Q: A binder has to cover exposed nonpolar side chains while satisfying the charged and polar groups among them, and this site on a bacterial DUF5666 domain-containing protein mixes all three. How does an antibody Fv handle such a surface?

The target is: MKRRAVPTALILVFLLGLRTWAGSIDEVTFLKKIQTYEAVVDTTIVTQEGKRIKVTKGTRLNVAGFTSTEAFVVSRKDRPTGFVKRGDIVPAKP

The starting Fv is: VH: QVQLVQSGAEVKKPGASVKVSCKASGYTFTSYKMHWVRQAPGQGLEWMGYINPNSGGTKYAQNFQDRVTMTRDTSISTAYMELSRLRSDDTAVYYCARELSSYGLGLFLDYWGQGTTVTVSS VL: DIVMSQSPSSLSASVGDRVTITCKSSQSVTFNGLGLLALAWYQQKPGKSPKLLIYWASDLKSGVPDRFSGSGSGTDFTLTISSLQPEDFATYYCQQASSYSTFGQGTKLEIK

A: Every gain, loss or lack of change described here is a computed estimate, as is every structure, and none is measured. Numbering runs sequentially along each chain. Antibody residues are marked VH or VL, and unmarked residues belong to the target.

At the start, CDR-H3 and CDR-L1 lie against nonpolar target residues including F30, F72 and F83. CDR-L2 faces the loop carrying Q48 and E49, and CDR-H1 and CDR-H2 sit by G23 to I25. Each trial is compared with the baseline, the best design so far.

Q: What does the swap VH S31G do?

A: This CDR-H1 serine only grazes S24 and I25. With glycine, the design ranks about the same, so the baseline stays. VH G31 still brushes I25, while the hydrogen bond from VH S101 to Q48 and the contact of VL L34 with I34 drop out. The serine side chain seems to contribute little.

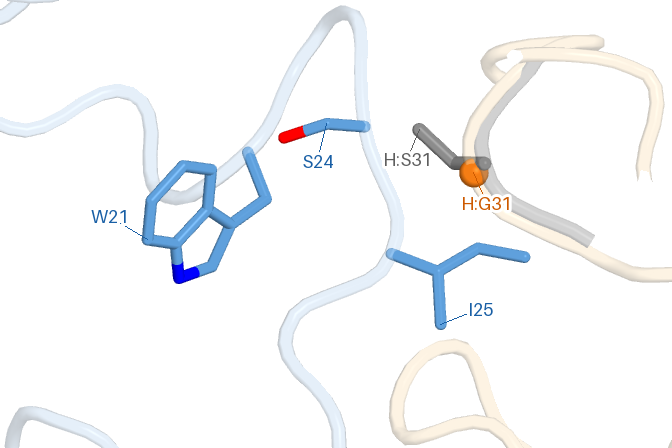
VH S31G beside target W21, S24 and I25, with the old side chain in gray, the new residue in orange and the target's residues in blue. Dashes in these pictures mark polar contacts in a single prediction; the text counts only contacts that most of the models share.

Q: What about VL L34M?

A: The leucine, in CDR-L1, rests against F30, K33 and I34. Predicted affinity is essentially unchanged, and the swap is not kept. Methionine holds on to K33 and I34 but trades F30 for L31 and A64, suggesting that this patch accepts nonpolar side chains of different shapes.

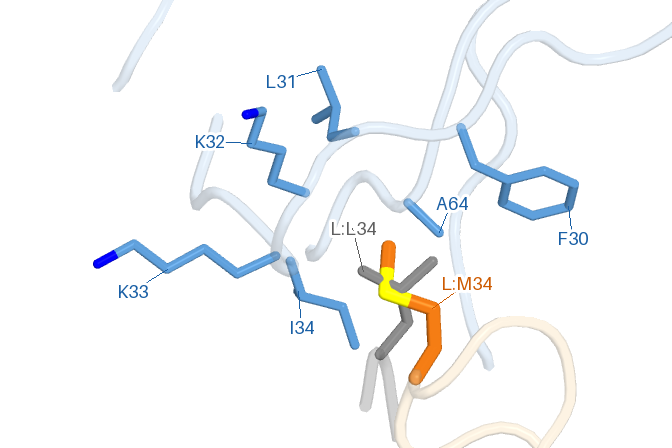
VL L34M among target F30, L31, K32, K33, I34 and A64.

Q: How does VH Y32W fare?

A: This CDR-H1 tyrosine has only a glancing contact with I25. The variant ranks level with the baseline, which stands. Tryptophan also just skims I25, and elsewhere VH K33 leaves I25 and VH S101 loses its bond to Q48. The larger ring apparently finds no extra surface to cover.

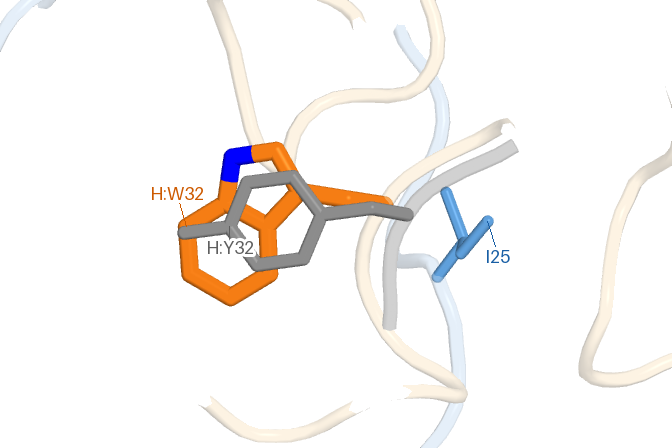
VH Y32W next to target I25.

Q: And VH N52Y, in CDR-H2?

A: The asparagine lightly touches I25 and E27. There is no real change in rank, so the baseline holds. Tyrosine merely grazes E27. The contacts of VH K33 with I25 and VL K61 with E49 go, as does the bond from VH S101 to Q48, so these appear dispensable.

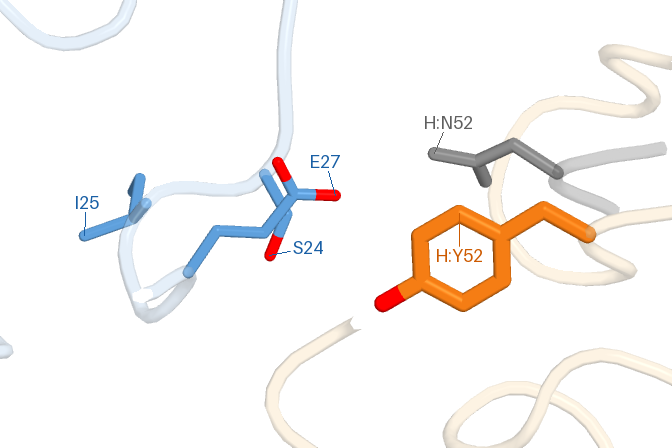
VH N52Y near target S24, I25 and E27.

Q: What happens with VH N54S/VL Y55N?

A: VH N54, in CDR-H2, lies against G23 and S24, and the framework residue VL Y55 hydrogen-bonds to E49. The pair is predicted to bind far more weakly and is discarded. The variant cannot be placed reliably on the target, so its contacts are unknown. Asparagine may be too short to reach E49 as tyrosine does, but this trial cannot separate the two swaps.

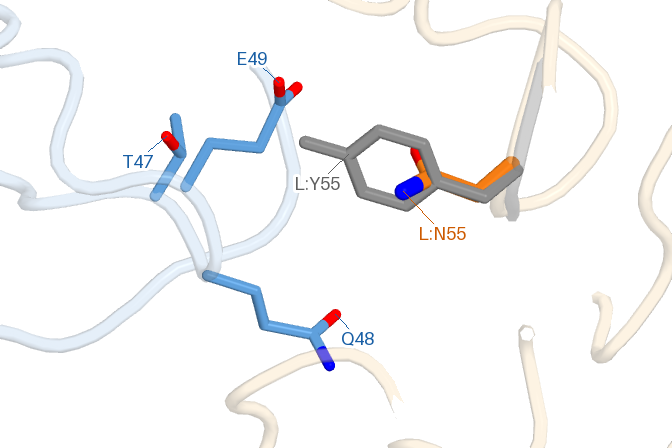
VL Y55N overlaid on the earlier design's pose, with target T47, Q48 and E49.

Q: How about VH N54E/S101T?

A: VH N54 contacts G23 and S24, while VH S101, in CDR-H3, sits against Q48 and hydrogen-bonds to it. Predicted affinity stays about level, and neither swap is kept. The glutamate finds no lasting partner, and the threonine only brushes I25 and Q48.

The Fv also shifts. VH L105 picks up I25 and D26, and VL L34 picks up K32, while VH K33 leaves I25, VH L100 leaves Q48 and VH Y103 leaves T67. These gains and losses may roughly cancel.

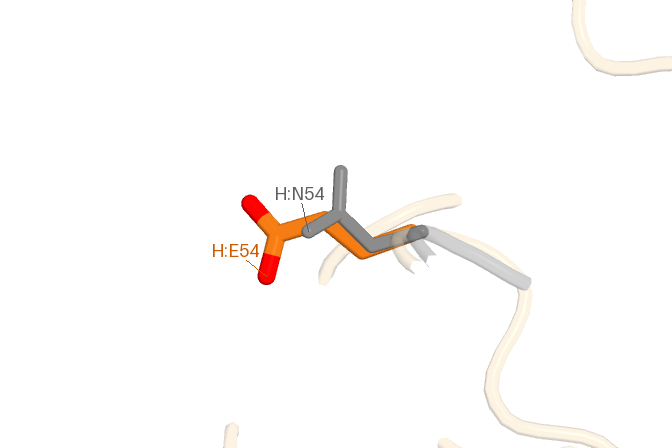
VH N54E with the old binder overlaid on the new pose and no target residue near enough to draw.

Q: What does VL L60R do?

A: This CDR-L2 leucine sits at the fringe of E49. The trial ranks much like the baseline and does not replace it. Arginine grazes E49 and K51 without forming a salt bridge, which may be why its charge brings no benefit. Elsewhere, VH Y103 gains E70, VL L34 gains A64 and VH K33 loses I25.

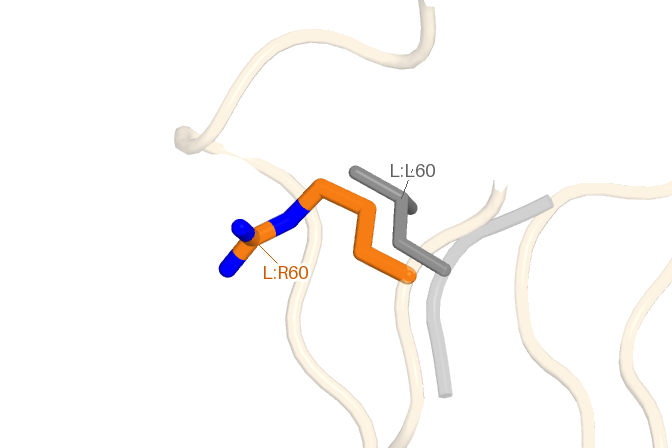
VL L60R, with no target residue close enough to be shown.

Q: And VL L37E, in CDR-L1?

A: The leucine has no consistent contact with the target. Predicted affinity hardly moves, so leucine stays. Glutamate makes no stable contact either. VH S31 gains a backbone-to-backbone hydrogen bond with G23 and VL L34 reaches A64, perhaps offsetting the loss of VL D59's contacts with P80 and T81.

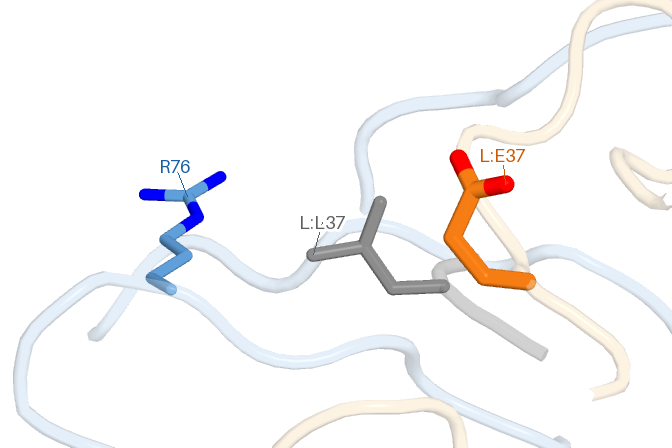
VL L37E with target R76.

Q: What comes of VL F31Y?

A: This CDR-L1 phenylalanine leans on F30. The variant is predicted to bind about as tightly as the baseline and is not carried forward. Tyrosine keeps that contact, and VL L34 adds A64. The ring probably does the work, with the hydroxyl simply tolerated.

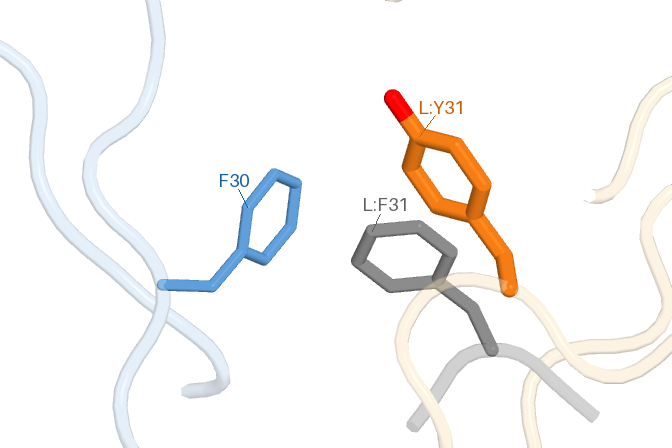
VL F31Y beside target F30.

Q: What about VH L105I?

A: Here a CDR-H3 leucine lies against V28 and F30. The ranking is about the same, leaving the baseline in place. Isoleucine keeps both contacts, adds Q48, F72 and F83, and bonds to Q48 through its backbone. The contacts do not explain why this broader footprint brings no gain.

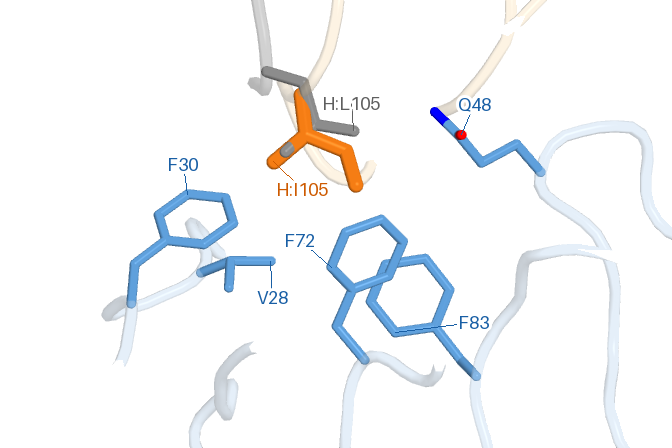
VH L105I among target V28, F30, Q48, F72 and F83.

Q: How does VL D59F fare?

A: This CDR-L2 aspartate rests on P80 and hydrogen-bonds to the backbone of T81. Predicted affinity decreases sharply, and the swap is dropped. No trustworthy pose emerges. Phenylalanine cannot make that bond, but the VL L37E variant loses it without a net penalty, so the trouble may also lie in fitting a bulky nonpolar ring against this loop.

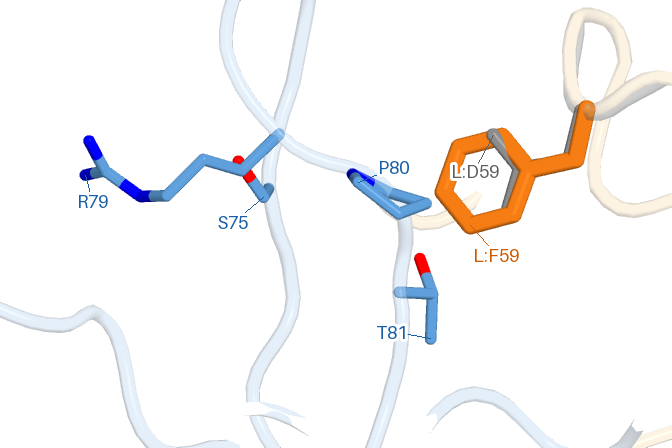
VL D59F overlaid on the earlier design's pose, with target S75, R79, P80 and T81.

Q: What happens with VH S31L/L105Q?

A: VH S31 skims S24 and I25, and VH L105 contacts V28 and F30. This pair ranks worse and is set aside. Its placement is too uncertain to give contacts. A polar amide plausibly suits that nonpolar patch poorly, since it would shed water with little in return, though VH S31L could contribute too.

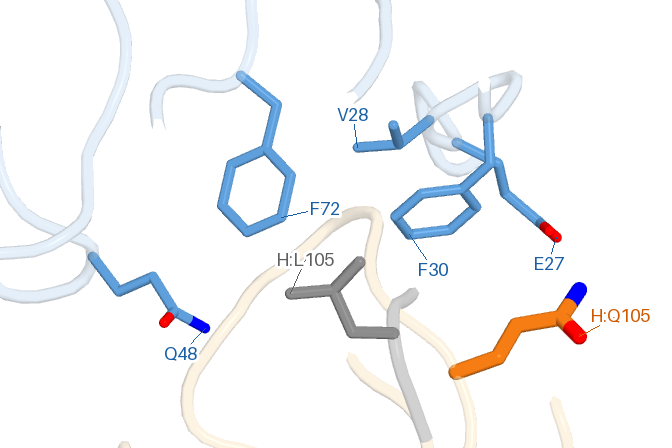
VH L105Q overlaid on the earlier design's pose, with target E27, V28, F30, Q48 and F72.

Q: And VL S62E?

A: This CDR-L2 serine hydrogen-bonds to E49 through its backbone. The effect on predicted affinity is negligible, so serine remains. Glutamate makes the same bond. A main-chain interaction probably depends little on the side chain, even one with the same charge as its partner.

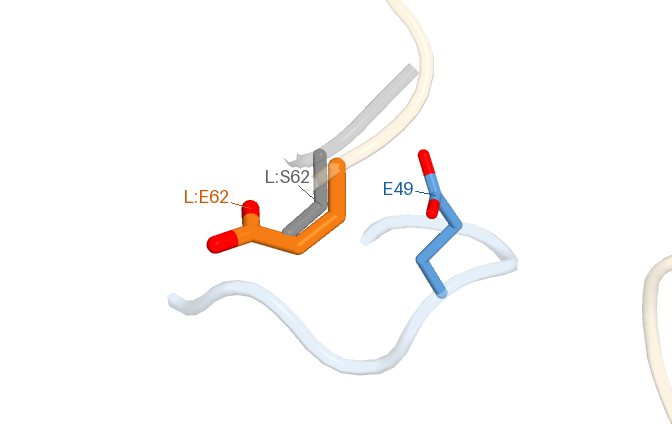
VL S62E next to target E49.

Q: What does VH N52D/Y103R do?

A: VH N52 grazes I25 and E27, while VH Y103, in CDR-H3, lies against D26, T67 and F83. The pair is predicted to bind far more tightly and becomes the baseline. Arginine keeps the F83 contact and forms a salt bridge with E70, whereas the aspartate has no persistent contact. VH L105 gains F83, and VH K33 loses I25.

Arginine seems well matched here, because it can lie along an aromatic ring while its charged tip meets a carboxylate. That is a plausible source of the gain, but neither swap is tested alone, so the credit belongs to the pair.

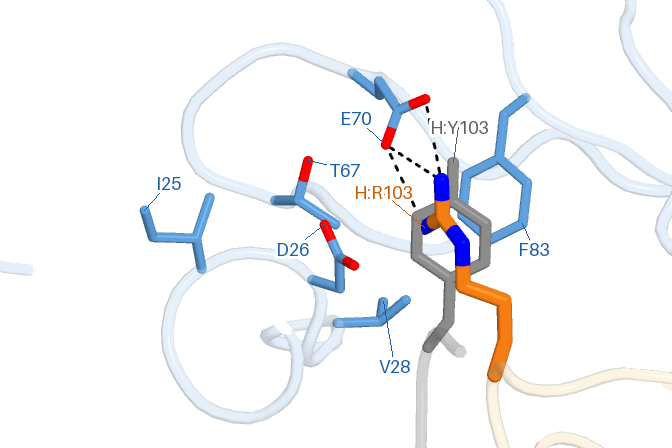
VH Y103R with target I25, D26, V28, T67, E70 and F83.

Q: On that baseline, how about VH N54S/S102G?

A: Neither VH N54 nor the CDR-H3 residue VH S102 has a steady hold on the target in this baseline. Predicted affinity decreases, and both swaps are left behind. The new serine brushes G23, S24 and I25, and the glycine brushes I25. VH D52 now sits close to the like-charged E27, while VL L36 loses F72 and VL D59 loses P80. Charge repulsion, lost packing or a floppier CDR-H3 could each play a part.

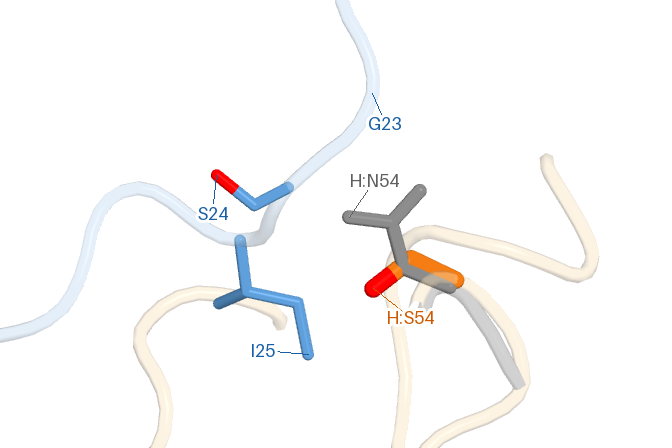
VH N54S near target G23, S24 and I25, with the old binder overlaid on the new pose.

Q: What comes of VH L105P?

A: In the current baseline, the leucine touches V28, F30, Q48, F72 and F83, and its backbone bonds to Q48. The proline variant ranks better and takes over as the baseline. Proline's packing narrows to F30 and F72, but the backbone bond survives. VH S101 now hydrogen-bonds to the backbone of Q48, and the backbone of VH R103 also bonds to Q48.

Proline is nonpolar like leucine and isoleucine, but it also restricts the main chain. It may therefore hold CDR-H3 in a shape that suits Q48.

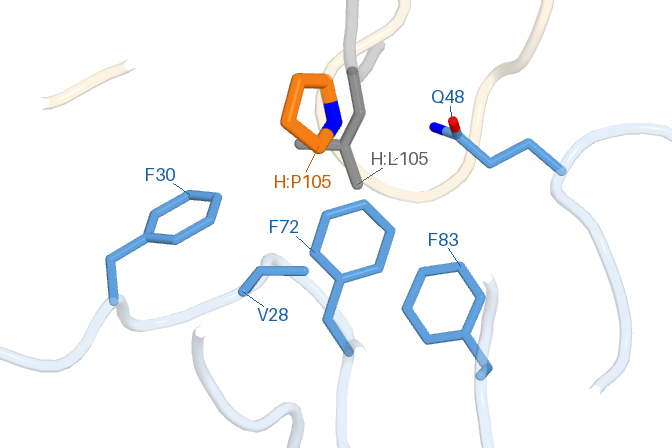
VH L105P among target V28, F30, Q48, F72 and F83.

Q: Which design is best overall?

A: It is the one carrying VH N52D/Y103R/L105P, with VL unchanged. It ranks far better than the start, and its interface is predicted with moderate confidence.

Its sequence is: VH: QVQLVQSGAEVKKPGASVKVSCKASGYTFTSYKMHWVRQAPGQGLEWMGYIDPNSGGTKYAQNFQDRVTMTRDTSISTAYMELSRLRSDDTAVYYCARELSSRGPGLFLDYWGQGTTVTVSS VL: DIVMSQSPSSLSASVGDRVTITCKSSQSVTFNGLGLLALAWYQQKPGKSPKLLIYWASDLKSGVPDRFSGSGSGTDFTLTISSLQPEDFATYYCQQASSYSTFGQGTKLEIK

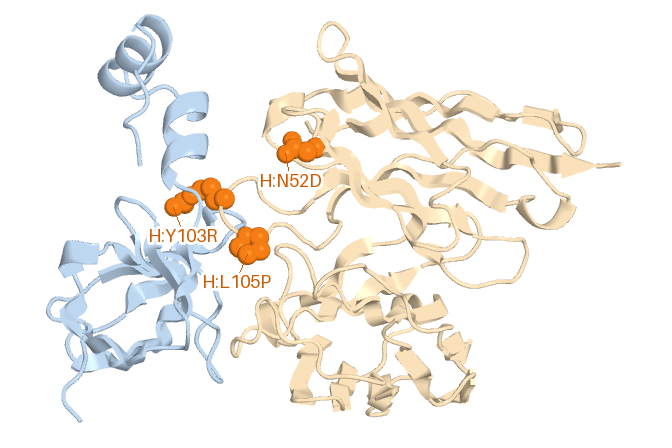
The whole final complex, with the target in pale blue, the binder in pale orange and the side chains that differ from the start as orange spheres.

Q: What does this target want from a binder?

A: The predictions favor an interface carried by CDR-H3 and the light chain. They favor arginine at VH 103, reaching E70 and F83, in combination with aspartate at VH 52. At VH 105 they favor a nonpolar residue against F30 and F72, especially proline, with the surrounding loop hydrogen-bonding to Q48.

In CDR-L1, an aromatic ring at VL 31 and nonpolar side chains at VL 34 and VL 36 cover the patch around F30, I34 and F72. Polar groups meet the loops: VL Y55, VL K61 and VL S62 engage E49, VL W56 bonds to Q48, and the small VL D59 bonds to T81.

The predictions argue against a bulky nonpolar ring at VL 59. On the evidence of paired swaps only, they also discourage shortening VL Y55, placing a polar side chain at VH 105 or using serine at VH 54. Single swaps that add size or charge at the rim change little, so the favored design pairs charges directly, keeps the nonpolar patch covered and satisfies Q48 and E49.